Student: The target is a bacterial acyl-CoA thioesterase: MSTPHTTDFTVSETWLDSFGHVNNARYLEIFEQARWNWLVAGGIDSGLIRSTGIGPVILELTLRFRKELLPRQQFRIHSWCESYRKKILIIQQELRLLDAQGASDELAAEIRLTAGLMDLAERKLIDPPPEWQAGMGVEWEA
The starting nanobody, numbered sequentially rather than by an antibody scheme, is: QVQLQESGGGLVQAGGSLRLSCAASGSTDNIAYYGWYRQAPGKQREFVAISIARNTLYAGSVKGRFTISRDNAKNTVYLQMNSLEPEDTAVYYCNVYVNGQHYWGQGTQVTVSA

This is the structural model for those sequences.
Amino acid sequence: MSTPHTTDFTVSETWLDSFGHVNNARYLEIFEQARWNWLVAGGIDSGLIRSTGIGPVILELTLRFRKELLPRQQFRIHSWCESYRKKILIIQQELRLLDAQGASDELAAEIRLTAGLMDLAERKLIDPPPEWQAGMGVEWEA
Amino acid sequence: QVQLQESGGGLVQAGGSLRLSCAASGSTDNIAYYGWYRQAPGKQREFVAISIARNTLYAGSVKGRFTISRDNAKNTVYLQMNSLEPEDTAVYYCNVYVNGQHYWGQGTQVTVSA
């Protein structure tokens, strides 16, 4: 299995609700940005999706909150594919606060996603093409 | 615009080895990945190997016998083919993805005799 992809962030004050907490929907946006950074680094960008008509879809997700994010804290999201069996892709992501030395430390949030690749014109799930398998660092179990 | 030149094909006996090369030229900044595909007579083009970021993937039929590698300084990808079998006979095509587009070479013939 490949090494998890990472993206670093700094907590923005614009992410906070009136109680000073990062809005729940903002977590989903942040995790999504990390997934896009992961796909792009693996060679899967919007051009490939448009030219092939194949794109990812989320079927369900579970987001767990473990520790509050404070303004200006630095954190790292780790993203990886747990498995890809038949047409079902399981993605894991962990949001970890960075310590003073810039290393990943406390787990603040995590998300598990059930997803697939869709033929966007036919609106049907498909088996993953090789570039998706390689770009996500997963071995497909047909 | 990217141009691909494959080389290294030829005739080899079963059990032998060949190394294919594919050099990319032109607008080659930020090549995202290299791939090898092949097409045997009367068959559809099939996936062989891909090198993307730090990952590689092989078709099951070649795993353990073929090795993809690349030299980013030369914009060149290689396919080391060991323990060749007659079933590996095909035209081998190089593929690169760069700047949101796929580019293909013209192919190089590999023939494996019994």
How does it sit?

Tutor: Every structure and outcome here is a computed prediction, plausible but unmeasured. The binder's Y33 in CDR1 and I50 in CDR2 rest against target E131. Also in CDR2, I52 covers target G42, G43, A134 and G135, N55 hydrogen-bonds to the backbone of target A134, and L57 lies against target P130 and Q133. In the framework, F47 meets target P130 and K63 forms a salt bridge with target E139. In CDR3, Y97 and H102 contact target L48, with Y97 hydrogen-bonding to its backbone and to target D45.

Student: Does the binder swap H102R improve binding?

Tutor: Yes, predicted binding improves. Histidine leans on target L48, whereas the longer, positively charged arginine forms a salt bridge with target E131, which may explain the gain. Binder I50 also picks up target P130. This variant becomes the incumbent, the design that further swaps build on.

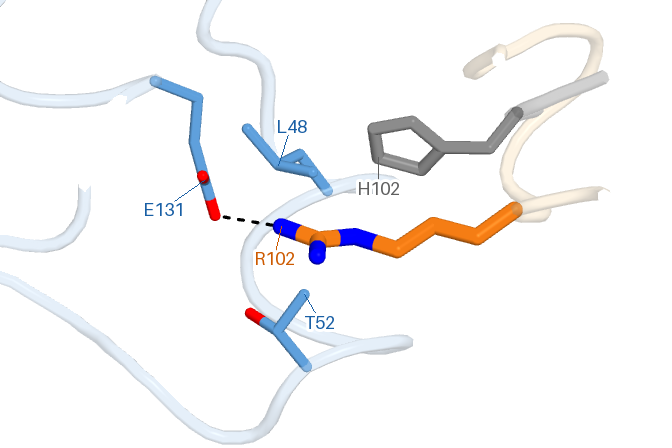
H102R, with the old side chain gray, the new one orange, and target L48, T52 and E131 blue. Here and below, any dashes link polar atoms that lie close in one sampled model; the description keeps to bonds found in a majority of the models.

Student: Does the L57I variant represent an improvement?

Tutor: No, a large predicted regression. Leucine fits against target P130 and Q133, but isoleucine yields no reliable binding arrangement. Both are hydrophobic and equal in size, so shape probably matters.

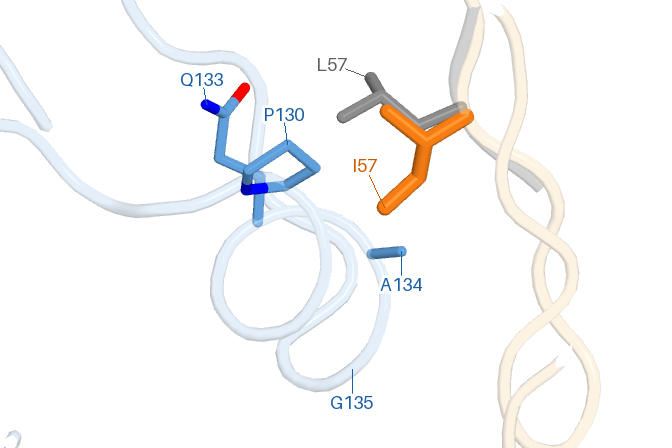
L57I overlaid on the earlier pose, beside target P130, Q133, A134 and G135.

Student: Could you say whether L57A is favourable?

Tutor: No, strongly unfavourable as modelled. The binder cannot be placed confidently, perhaps because alanine is too short to replace leucine against target P130 and Q133.

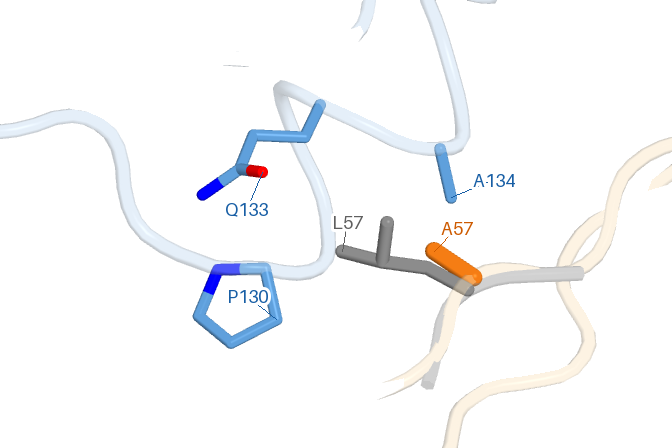
L57A beside target P130, Q133 and A134.

Student: Does L57N/G100N improve binding?

Tutor: No, predicted binding is far worse, with no dependable pose. Polar asparagines replace both the leucine against target P130 and Q133 and a glycine grazing target G47 and S51. Their effects cannot be separated.

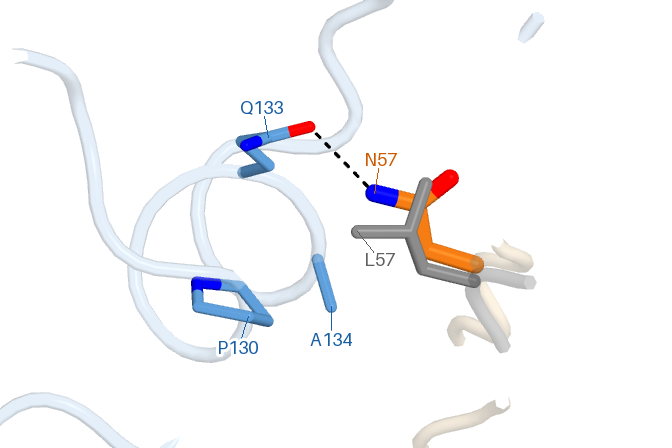
L57N near target P130, Q133 and A134.

Student: Is the N55G variant an improvement?

Tutor: Yes, a predicted improvement, and the new incumbent. Asparagine's hydrogen bond to the backbone of target A134 gives way to a faint touch. However, binder R54 gains contact with target G42 and hydrogen bonds to the backbones of target W38 and G135. Glycine's flexibility may let its neighbour settle in.

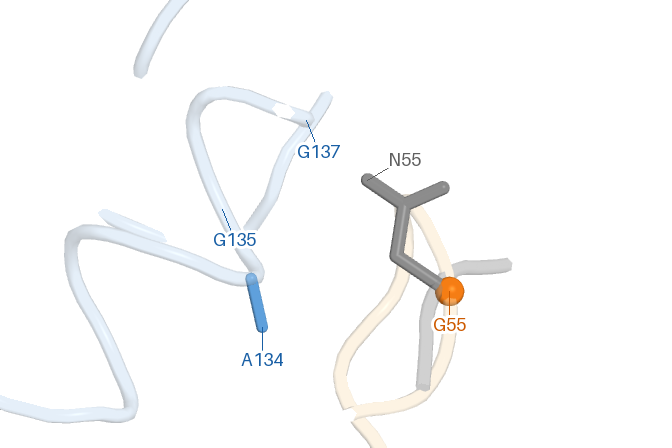
N55G beside target A134, G135 and G137.

Student: Would L57D/Y97L be a favourable change?

Tutor: No, it is predicted to be highly unfavourable, and the pose is uncertain. Aspartate puts charge where leucine meets target P130. Leucine at 97 lacks the ring and hydroxyl of a tyrosine that hydrogen-bonds to target D45 and the backbones of target G47 and L48. Either swap could be responsible.

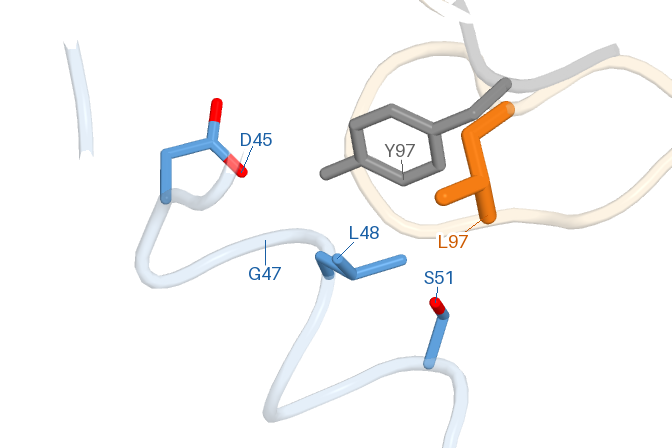
Y97L overlaid on the earlier pose, near target D45, G47, L48 and S51.

Student: Does R54K improve binding?

Tutor: No, computed binding is much worse, with no convincing placement. Arginine lies along target G42, G135 and M136 while bonding to the target backbone. Lysine keeps the charge but may miss the hydrogen-bond geometry of arginine's forked tip.

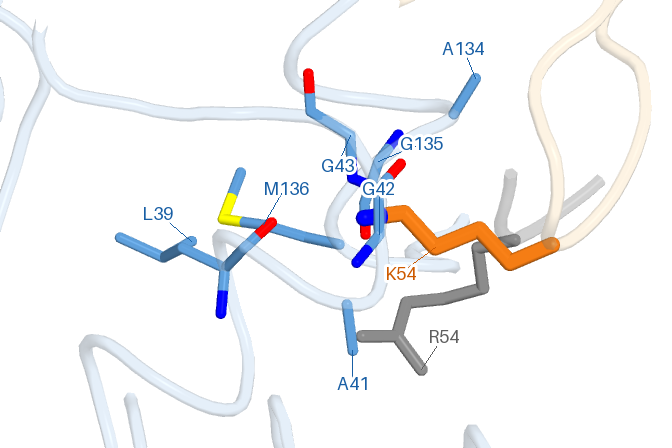
R54K superimposed on the earlier pose, near target G42, G135 and M136.

Student: Does the G100D/R102W variant represent an improvement?

Tutor: No, a steep predicted regression that leaves the pose unsettled. Tryptophan cannot keep arginine's salt bridge to target E131 and adds bulk near target T52, while aspartate brings charge near target G47 and S51. Neither swap can be blamed individually.

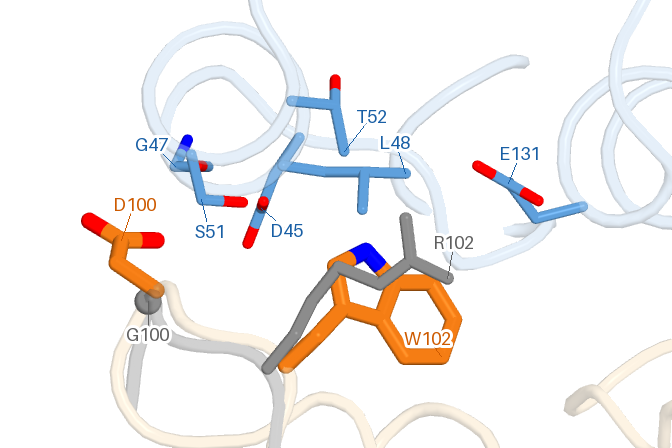
G100D/R102W overlaid on the earlier pose, near target G47, S51, T52 and E131.

Student: Could you say whether R54G is favourable?

Tutor: No, very unfavourable in the prediction, with no trustworthy pose. It removes the side chain reaching the backbones of target W38 and G135, and apparently nothing in this incumbent compensates.

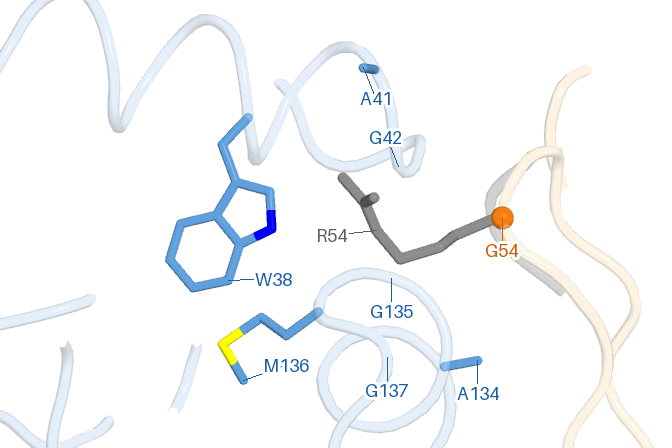
R54G laid onto the earlier pose, near target W38, G42, G135 and M136.

Student: Does R54Q improve binding?

Tutor: No, expected binding falls sharply, and no clear pose emerges. Glutamine can donate hydrogen bonds, but it is shorter and uncharged, so it may not reproduce arginine's links to the target backbone.

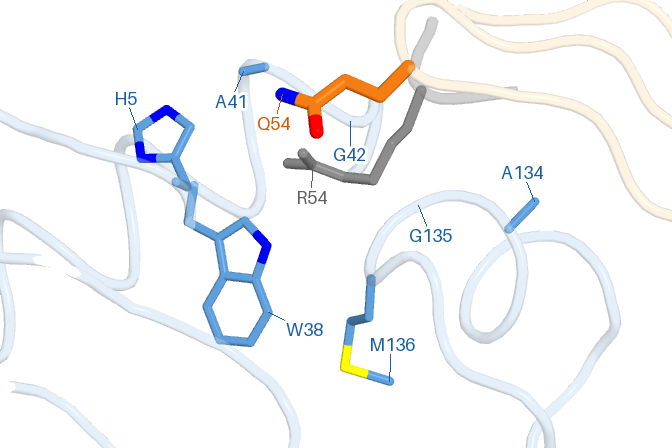
R54Q among target W38, G42, G135 and M136.

Student: Is the I52L/R54K variant an improvement?

Tutor: No, a large computed regression, without a reliable placement. Leucine reshapes the side chain covering target G42, G43, A134 and G135. Since R54K fares badly alone, we learn only that I52L does not rescue it.

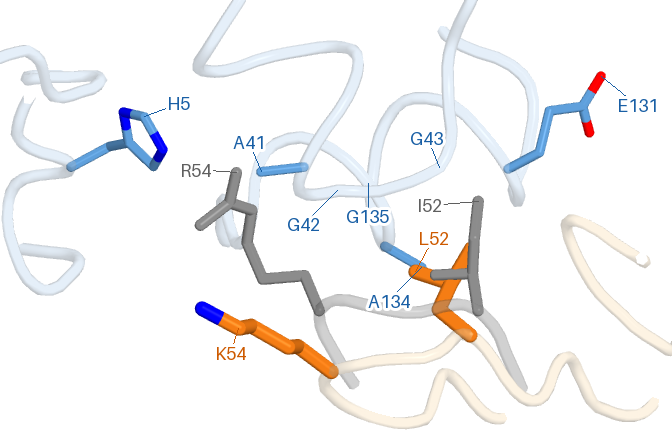
I52L/R54K overlaid on the earlier pose, beside target G42, G43, A134 and G135.

Student: Is Y33R/I50R a favourable change?

Tutor: No, strongly unfavourable as modelled, with the pose in doubt. In the incumbent, Y33 touches target L48 and E131, and I50 touches target P130 and E131. Arginines might seem suited to that glutamate, but losing aromatic and hydrophobic packing may cost more than the charges offer.

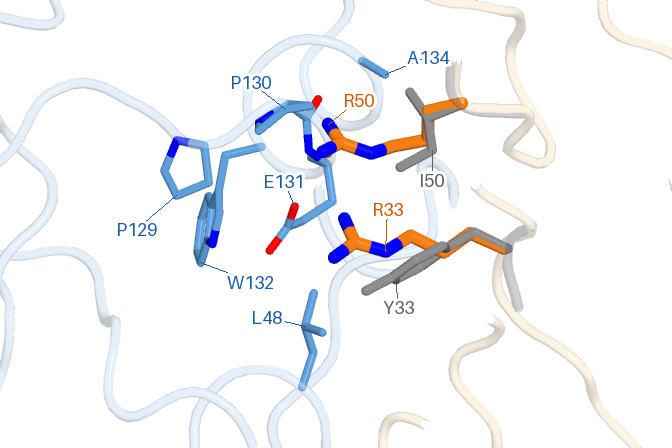
Y33R/I50R superimposed on the earlier pose, near target L48, P130 and E131.

Student: Does A32V/R54G improve binding?

Tutor: Yes, predicted binding improves, and both swaps enter the incumbent. Arginine's contacts give way to a backbone-to-backbone hydrogen bond between binder G54 and target G42. Binder Y97 gains a hydrogen bond to target S51, losing its bond to target D45 and its packing against target G47, while binder I52 leaves target G135.

Because R54G alone fares badly, A32V makes the difference in this pairing. Yet valine, like alanine, only brushes target G43, so its contacts do not explain why.

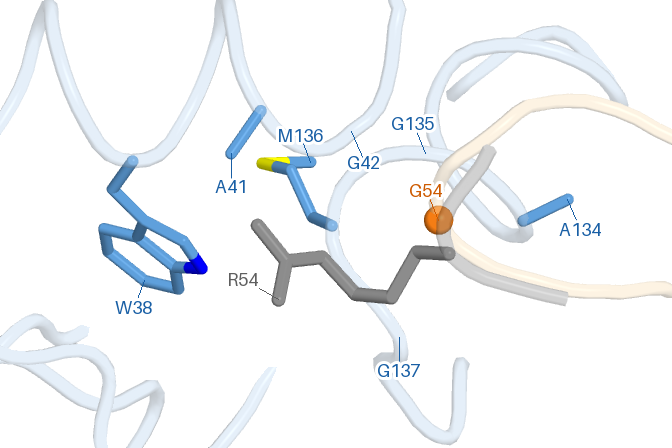
R54G beside target W38, G42, G135 and M136.

Student: Does the Y97F variant represent an improvement?

Tutor: No, a major predicted regression, with no settled pose. Phenylalanine keeps a ring suited to target L48 but lacks the hydroxyl that bonds to target S51, suggesting that this polar group matters.

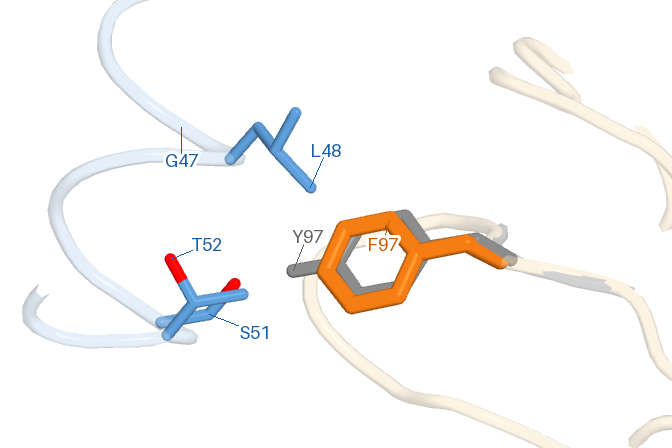
Y97F overlaid on the earlier pose, near target G47, L48, S51 and T52.

Student: Could you say whether G54A is favourable?

Tutor: No, it is computed to be highly unfavourable. Alanine rests against target G42 and G135, but the backbone hydrogen bond to target G42 disappears. The decline comes despite binder V32 gaining packing against target G43, I52 regaining target G135, and Y97 bonding to the backbone of target L48. The lost bond may need a backbone shape that glycine adopts more easily.

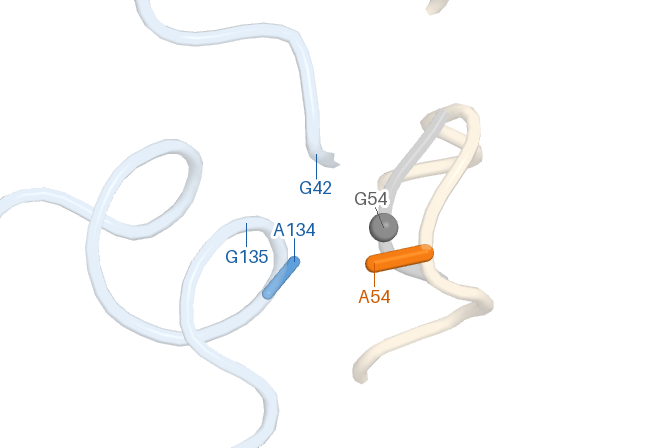
G54A beside target G42, A134 and G135.

Student: Does V98A/G100L improve binding?

Tutor: Yes, modelled binding improves, and both swaps are kept. Where glycine skims target S51, leucine lies against target G47, whose lack of a side chain leaves room for close packing. Binder position 98 has no lasting target contact before or after. The new packing may help, but neither swap is isolated.

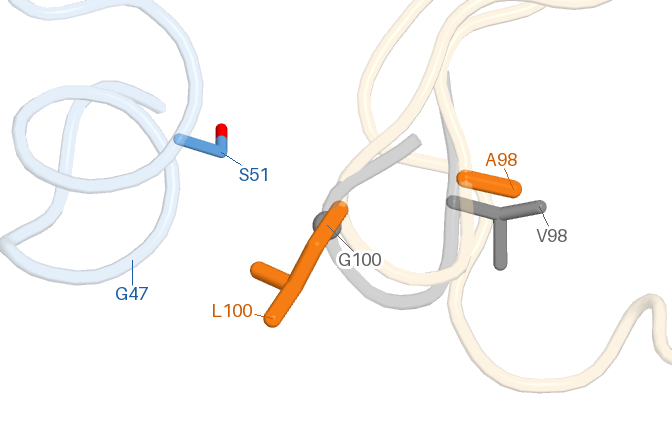
V98A/G100L with target G47 and S51.

Student: Which design is best overall?

Tutor: This incumbent, carrying A32V/R54G/N55G/V98A/G100L/H102R, has a confident modelled interface and is predicted to bind far better than the start: QVQLQESGGGLVQAGGSLRLSCAASGSTDNIVYYGWYRQAPGKQREFVAISIAGGTLYAGSVKGRFTISRDNAKNTVYLQMNSLEPEDTAVYYCNVYANLQRYWGQGTQVTVSA

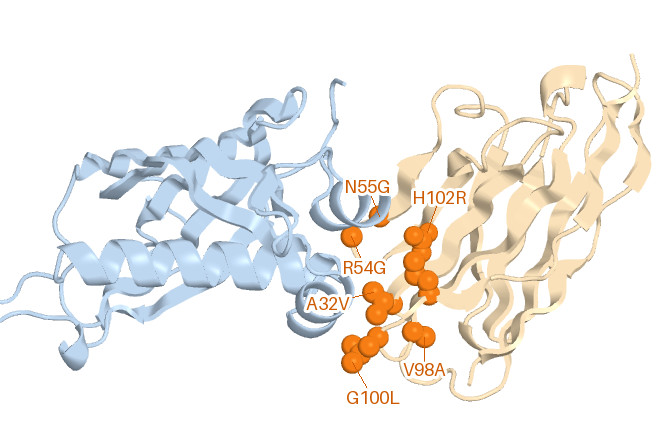
The whole final complex, with the target pale blue, the binder pale orange, and side chains that differ from the start as orange spheres.

Student: What does this target want from a binder?

Tutor: The predictions favour aromatic and hydrophobic side chains over target P130 to A134, supplied by binder Y33, F47, I50, I52 and L57. At target G42, they favour a close approach by small residues: binder A53 packs there and G54 bonds backbone to backbone, in a design that also has G55 and V32. Along target G47 to S51, they favour binder Y97, with both ring and hydroxyl, and L100 paired with A98. Arginine is preferred to histidine at binder position 102, although its salt bridge is not among the final contacts.

They disfavour replacing binder L57, even with isoleucine, removing Y97's hydroxyl, or introducing Y33R/I50R or G100D/R102W. Binder position 54 depends on context: with A32, arginine beats lysine, glutamine and glycine, while with V32, glycine works and even alanine is costly.